Mutational analysis of a nanobody designed against a PqqA binding protein

The target was the PqqA binding protein from Rhodobacterales.

Target sequence: MDPGMDPGAIPTLPRGVRLHRDRVRDQWVLLAPERAVTLDPIAHAILSEIDGTRSFAEITETLATRYAAPREQITADAAGFLQALQARRFLDLAT

Starting nanobody sequence (both chains numbered sequentially): QWQLVESGGGLVQAGGSLRLSCTASGFEEEVNFEGWYRQTAGNEREWVAAITRSGFTVYADSVKGRFTISRDNAKNTVYLQMNSLKPEDTAVYYCAANERDFLTLFADDYYWGQGTPVTVSS

The two are predicted to dock like this:
């Protein structure tokens, strides 16, 4: 499968989409105007690095350093996840 | 047909240690993500720690520095070493996993074990 992620792409949360701490359930949620998804800790870690200004390459470098993991594996995990979010309209990718 | 089996729970005094194990079997592909969650009576499950095959580990703030998650891929087993246990750590601990598929990084797509009770006495 082609990972399909441009290292220079800049991920951005679309208008109306935000990370939210559900204090009742003590979990992270990605909220959109008409839906929400519950995030696992890995998904939350990746999304926490998205600021609308850093490129995918910069984000994966940060994740690999912070979590002491092989850059290639982080890149594959993050690319697949971010592309899945884009397909669900939870994320924009600017190039 | 798939199965996640937790073990290692029990009763321990505050300050003590326990090591939980989660063994996966019956999955068609390698388990790519495993995590530990815990649940107290009357509350929702909360995440504790998670690890991917790539070695991507994260911890809840409440357990950082005290708990360590690790993998033994040869045994298809994930461990949670719990040190410096507190009464607040009392819960049923659940193993969660998914097969290799990046679309399953959402918590709603997990397979769950039966749970192993941990009681930390003061």
């Amino acid at each position: 499968m082609d990972p399909g992620m441009d290292p220079g792409a800049i991920p951005t949360l679309p208008r109306g989409v935000r990370l939210h701490r559900d204090r009742v359930r003590d979990q992270w949620v990605l909220l959109a105007p008409e839906r929400a998804v519950t995030l696992d800790p890995i998904a939350h870690a990746i999304l926490s690095e998205i600021d609308g200004t850093r490129s995918f390459a910069e984000i994966t470098e940060t994740l690999a350093t912070r979590y002491a993991a092989p850059r290639e594996q982080i890149t594959a995990d993050a690319a697949g996840f971010l592309q899945a979010l884009q397909a669900r309209r939870f994320l924009d990718l600017a190039t | 047909q798939w199965q996640l089996v937790e073990s290692g729970g029990g009763l321990v005094q505050a300050g003590g240690s326990l090591r939980l194990s989660c063994t996966a079997s019956g999955f068609e592909e390698e388990v790519n993500f495993e995590g530990w969650y815990r649940q107290t009576a009357g509350n929702e499950r909360e995440w504790v720690a998670a690890i991917t095959r790539s070695g991507f580990t994260v911890y809840a703030d409440s357990v950082k520095g005290r708990f360590t998650i690790s993998r033994d891929n040869a045994k298809n087993t994930v461990y949670l070493q719990m040190n410096s246990l507190k009464p607040e750590d009392t819960a049923v601990y659940y193993c969660a996993a998914n097969e290799r598929d990046f679309l399953t990084l959402f918590a709603d797509d997990y397979y769950w074990g039966q749970g192993t009770p941990v009681t930390v006495s003061s």

All structures and binding effects described here were predicted by computation rather than measured experimentally.

(1) The first mutant combined Phe56Trp in the nanobody's CDR2 with Thr104Pro in CDR3, and predicted affinity rose over the starting design. Trp56 kept the phenylalanine's contacts with target Ile42, Ile46, Tyr67 and Ile74 and also reached Leu63 and Asp77. Position 104 only grazed target Asp40 before and after. The larger indole probably filled this mostly hydrophobic site better, although its effect was not isolated. Both mutations were carried forward.

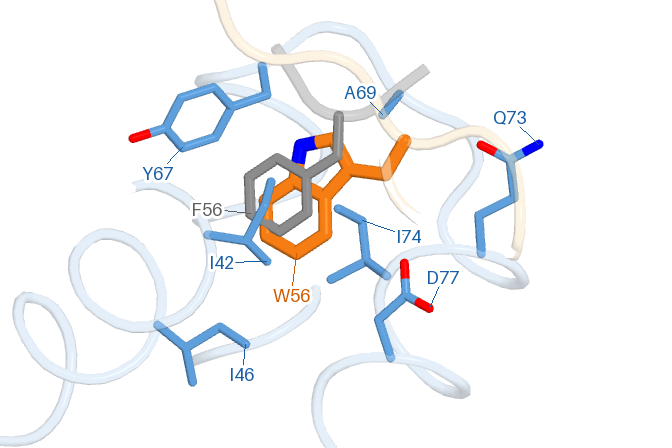
Phe56Trp with target Ile42, Ile46, Tyr67 and Ile74, showing the old side chain in gray, the new one in orange and target residues in blue. In every panel, a dashed line is a polar contact in that particular model; the description keeps to bonds found in a majority of the models.

(2) Val58Phe in CDR2 and Phe106Gln in CDR3 were together predicted to be deleterious relative to the best design so far. Phe58 added target Ala45 to the valine's contacts with Ile42 and Tyr67. Phe106 had rested against target Arg35, Val37, Arg88 and Phe90, whereas the polar glutamine only brushed Val37 and Thr38. Either lost packing at 106 or excess bulk at 58 could have been responsible, and neither mutation was kept.

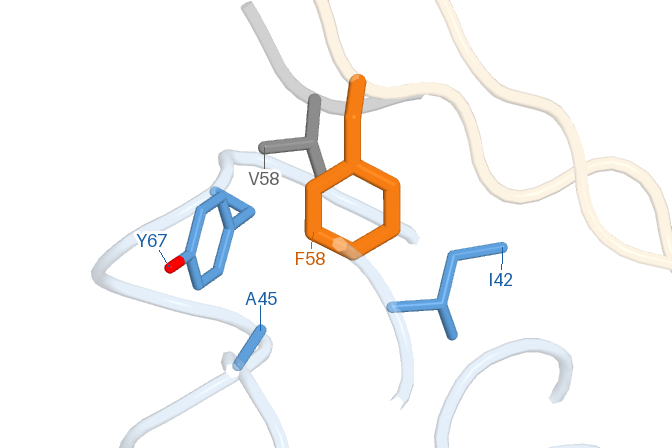
Val58Phe beside target Ile42, Ala45 and Tyr67.

(3) With Ser54Ile in CDR2 and Phe106Asp, computed binding went down sharply. The complex could not be modelled reliably, so the new contacts were unknown. Isoleucine cannot reproduce the serine's hydrogen bond to target Asp77, and aspartate is a poor substitute for a ring lying against target Val37 and Phe90, but the cause remained uncertain. The mutant was discarded.

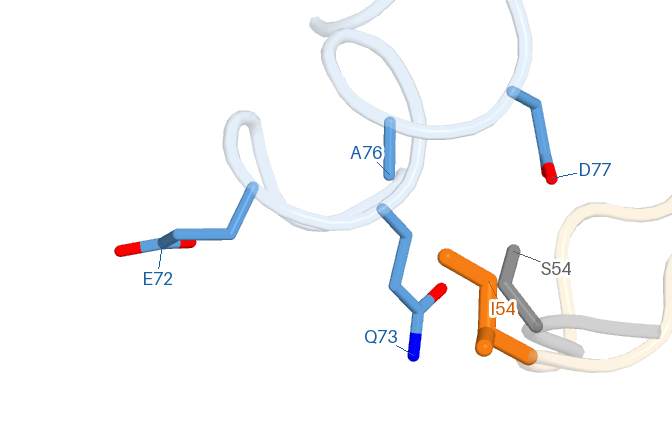
Ser54Ile near target Glu72, Gln73, Ala76 and Asp77.

(4) Thr52Leu, made alone in CDR2, lowered predicted affinity. Both side chains contacted target Ile42 and Asp77, but only threonine had a hydroxyl to hydrogen-bond with the Asp77 carboxylate. Nearby, binder Ser54 lost its backbone hydrogen bond to target Gln73, and Trp56 lost contact with target Leu63. Nonpolar packing apparently could not replace the polar interaction, and Thr52 stayed.

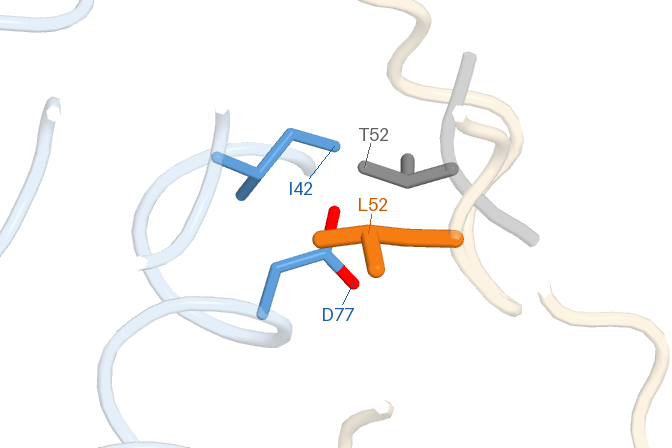
Thr52Leu with target Ile42 and Asp77.

(5) Val58Ile was predicted to be beneficial. Isoleucine preserved the contacts with target Ile42 and Tyr67 and extended to Pro41, suggesting that one extra carbon improved the fit to this nonpolar patch. Binder Ser54 also gained a hydrogen bond to the backbone of target Gln73, while binder Glu34 no longer lay against target Asp40. This mutant became the best design so far.

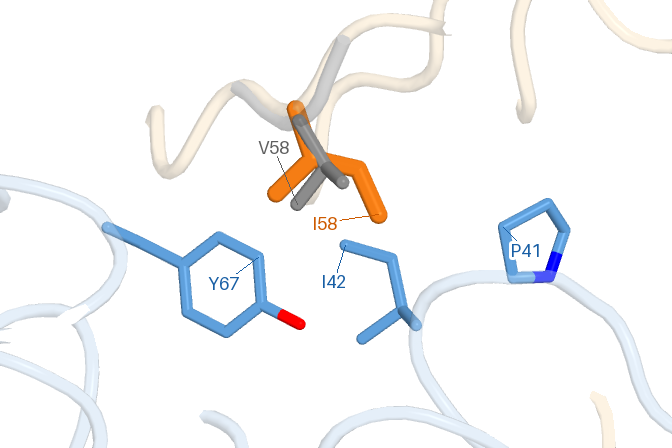
Val58Ile beside target Pro41, Ile42 and Tyr67.

(6) When Ser54Gln was paired with Pro104Lys, predicted affinity fell. Gln54 lay along target Gln73, Ala76 and Asp77 and kept its backbone bond to Gln73, but the hydrogen bonds made by the serine hydroxyl disappeared. Lys104 found no stable partner where proline had skimmed target Asp40 and Phe81, and binder Phe106 lost contact with target Arg88. A poorer fit at 54 or a more flexible CDR3 might explain the decline, and both mutations were dropped.

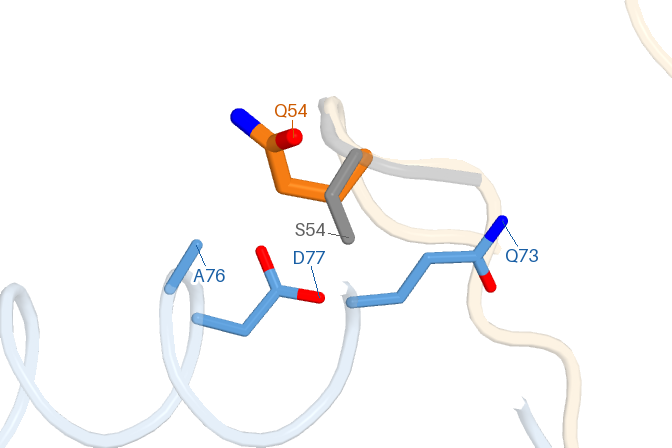
Ser54Gln with target Gln73, Ala76 and Asp77.

(7) Thr52Leu was repeated on the design carrying Ile58, and computed binding went down steeply. Leucine again touched target Ile42 and Asp77 without bonding to the carboxylate, and binder Ser54 lost its recently acquired bond to the backbone of target Gln73. The mutation thus seemed to disturb a small polar network, and it was rejected.

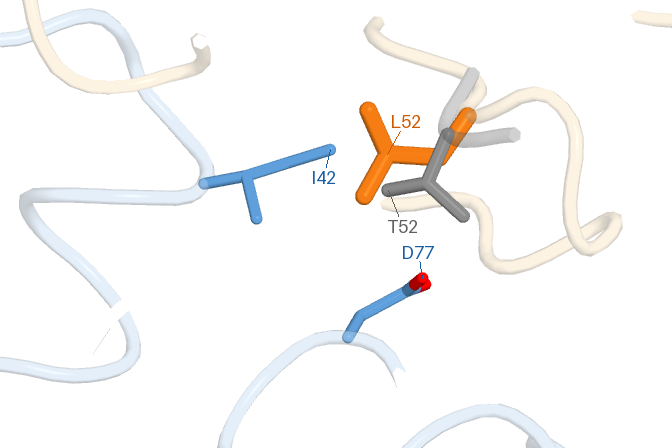
Thr52Leu next to target Ile42 and Asp77.

(8) The combination of Thr52Ile and the CDR3 mutation Tyr110Lys was predicted to be strongly deleterious. Isoleucine, although branched like threonine, could not hydrogen-bond to target Asp77. Lys110 gave up the tyrosine's bond to target Asp40 for marginal contact with Gln27 and Thr38. Other losses included the backbone bond between binder Ala107 and target Thr38. Weakened polar contacts in both loops may have contributed, and neither mutation was retained.

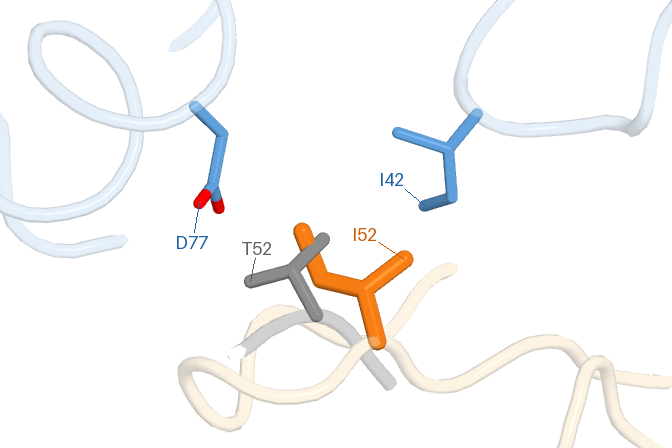
Thr52Ile with target Ile42 and Asp77.

(9) Thr52Ser left predicted affinity essentially unchanged. Serine packed less against target Asp77 but kept the hydrogen bond to it, as well as the contact with Ile42. Elsewhere, gains such as binder Ala50 meeting target Pro41 accompanied losses such as the bond from binder Tyr110 to target Asp40. Set against leucine and isoleucine, this result pointed to a small side chain with a hydroxyl as the important feature. Threonine remained in place.

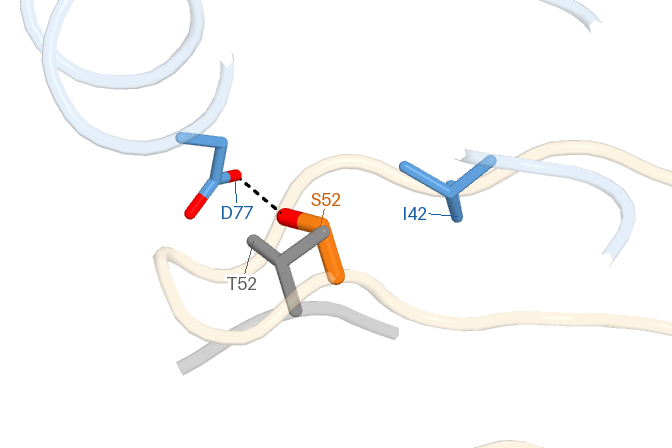
Thr52Ser beside target Ile42 and Asp77.

(10) Ile58Phe caused a large fall in predicted affinity. The ring still contacted target Ile42 and Tyr67 but exchanged Pro41 for Ala45, and the binder's neighbouring Trp56 lost its contact with target Ile42. Phenylalanine was probably too bulky to share this surface with the tryptophan, which may also have mattered in the second mutant. Ile58 was kept.

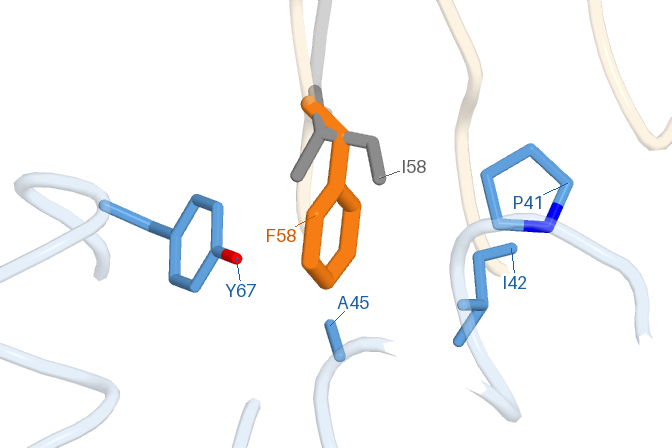
Ile58Phe among target Pro41, Ile42, Ala45 and Tyr67.

(11) Ser54Gly with Tyr110Arg was predicted to be neutral. Glycine retained only the backbone hydrogen bond to target Gln73. Arginine made just a glancing contact with target Asp40 despite its complementary charge, and binder Glu34 settled against that aspartate. Unless opposing effects cancelled, the side-chain hydrogen bonds of Ser54 and Tyr110 were dispensable, so the earlier mutations at 54 may have suffered from bulk or from their partner mutations. The best design so far was unchanged.

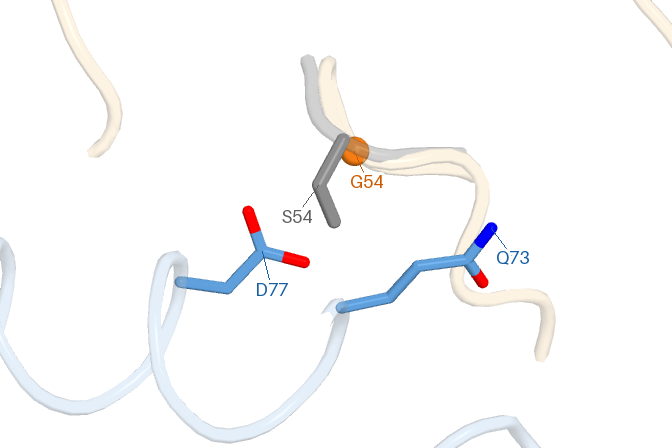
Ser54Gly with target Gln73 and Asp77.

(12) Ile58Met and Phe106Tyr were introduced together, and computed binding went down. Methionine kept the isoleucine's contacts and added target Ala45. Tyr106 left the phenylalanine's site on target Val37 and Arg88 and only skimmed Ala36 and Thr38. The nanobody shifted, separating its Leu105 from target Phe81 and its Ala107 from target Thr38. The added hydroxyl may have been poorly accommodated, although methionine could also have caused the shift. Neither mutation was adopted.

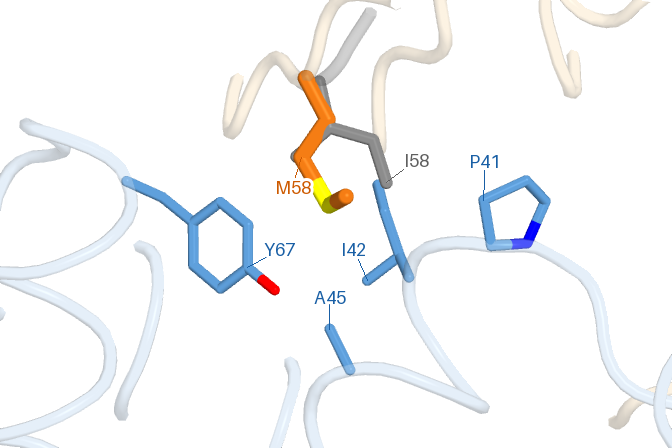
Ile58Met near target Pro41, Ile42, Ala45 and Tyr67.

(13) Glu34Met in CDR1, combined with Phe106Ile, made little difference to computed binding. Methionine removed a negative charge close to target Asp40 but scarcely contacted it, while binder Tyr110 gained packing there. Ile106 held on to target Val37 and lost Arg88. A smaller hydrophobic residue was therefore possibly tolerated at 106, or its cost was offset by reduced charge repulsion. The pair was not carried forward.

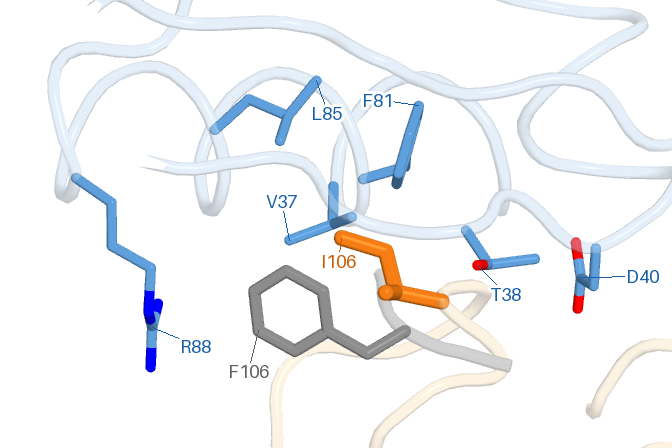
Phe106Ile with target Val37, Phe81, Leu85 and Arg88.

(14) With Leu105Gly and Ala107Val in CDR3, predicted affinity rose. Gly105 traded the leucine's packing against target Phe81 for a hydrogen bond between its own backbone and that of target Asp40. Val107 preserved the backbone bond and packing with target Thr38 and also reached Asp40. Between them, binder Phe106 exchanged target Arg88 for Phe90. Glycine's flexibility plausibly let the loop pair more closely with the target backbone while valine added surface, but their contributions were not separated. Both joined the best design so far.

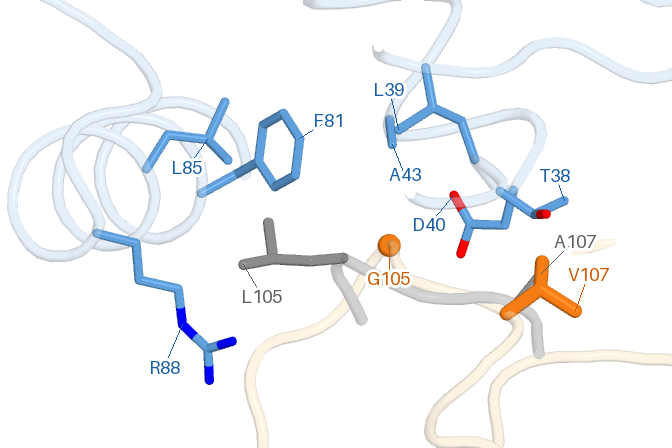
Leu105Gly and Ala107Val alongside target Thr38, Leu39, Asp40 and Phe81.

(15) In this new background, Thr52Leu was predicted to be highly deleterious. Contact with target Ile42 and Asp77 persisted, but the hydrogen bond to Asp77 was again missing, and binder Ile58 lost target Pro41. Binder Phe106 also moved from target Phe90 to Phe81. The altered CDR3 apparently did not relieve the need for a hydroxyl at 52, and the mutant was set aside.

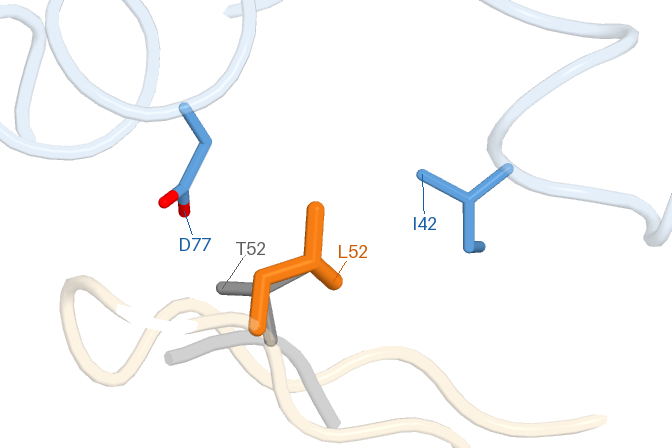
Thr52Leu alongside target Ile42 and Asp77.

(16) Pairing Thr52Leu with Phe102Leu in CDR3 sent computed binding far down. Leu102 lightly touched target Arg88, where phenylalanine had made no persistent contact. Leu52 lacked the bond to target Asp77, and binder Ile58 and Tyr110 lost packing against target Pro41 and Asp40, respectively. Since Thr52Leu alone had produced a large fall in the same background, it probably accounted for this one. Neither mutation was kept.

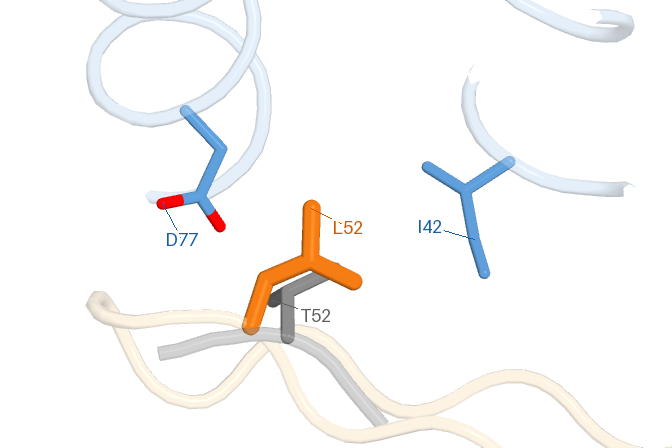
Thr52Leu shown with target Ile42 and Asp77.

The best design overall was the fourteenth mutant, which carried Phe56Trp, Val58Ile, Thr104Pro, Leu105Gly and Ala107Val. Its predicted affinity was far above that of the starting design, and its interface was modelled with confidence.

Final sequence: QWQLVESGGGLVQAGGSLRLSCTASGFEEEVNFEGWYRQTAGNEREWVAAITRSGWTIYADSVKGRFTISRDNAKNTVYLQMNSLKPEDTAVYYCAANERDFLPGFVDDYYWGQGTPVTVSS

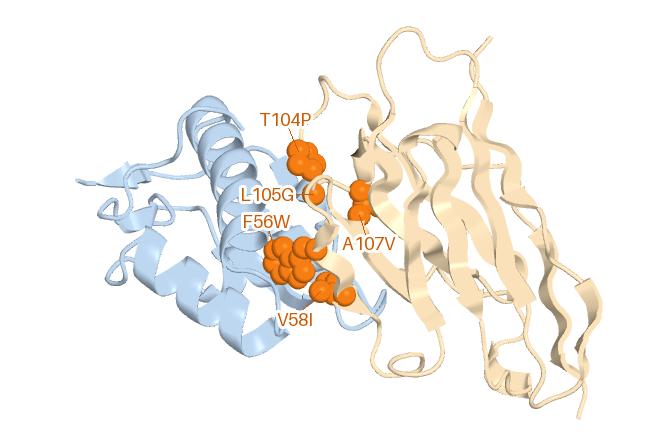
The final complex, with the target in pale blue, the binder in pale orange and side chains that differ from the start as orange spheres.

Taken together, the predictions favored an interface carried by CDR2 and CDR3. In CDR2, they favored a large aromatic residue at 56, where tryptophan covered target Ile42, Ile46, Tyr67 and Ile74, and a medium-sized aliphatic residue at 58, where isoleucine met target Pro41, Ile42 and Tyr67. Position 52 called for threonine or serine to hydrogen-bond with target Asp77, and 54 appeared best kept small. In CDR3, the preferred arrangement had Gly105 and Val107 bonding backbone to backbone with target Asp40 and Thr38, flanking a hydrophobic residue at 106, where phenylalanine lay against target Val37, Leu39, Leu85 and Phe90. The predictions argued most clearly against a larger nonpolar residue at 52 and phenylalanine at 58. On the weaker evidence of paired mutations, they also disfavored larger residues at 54 and polar or charged groups at 106.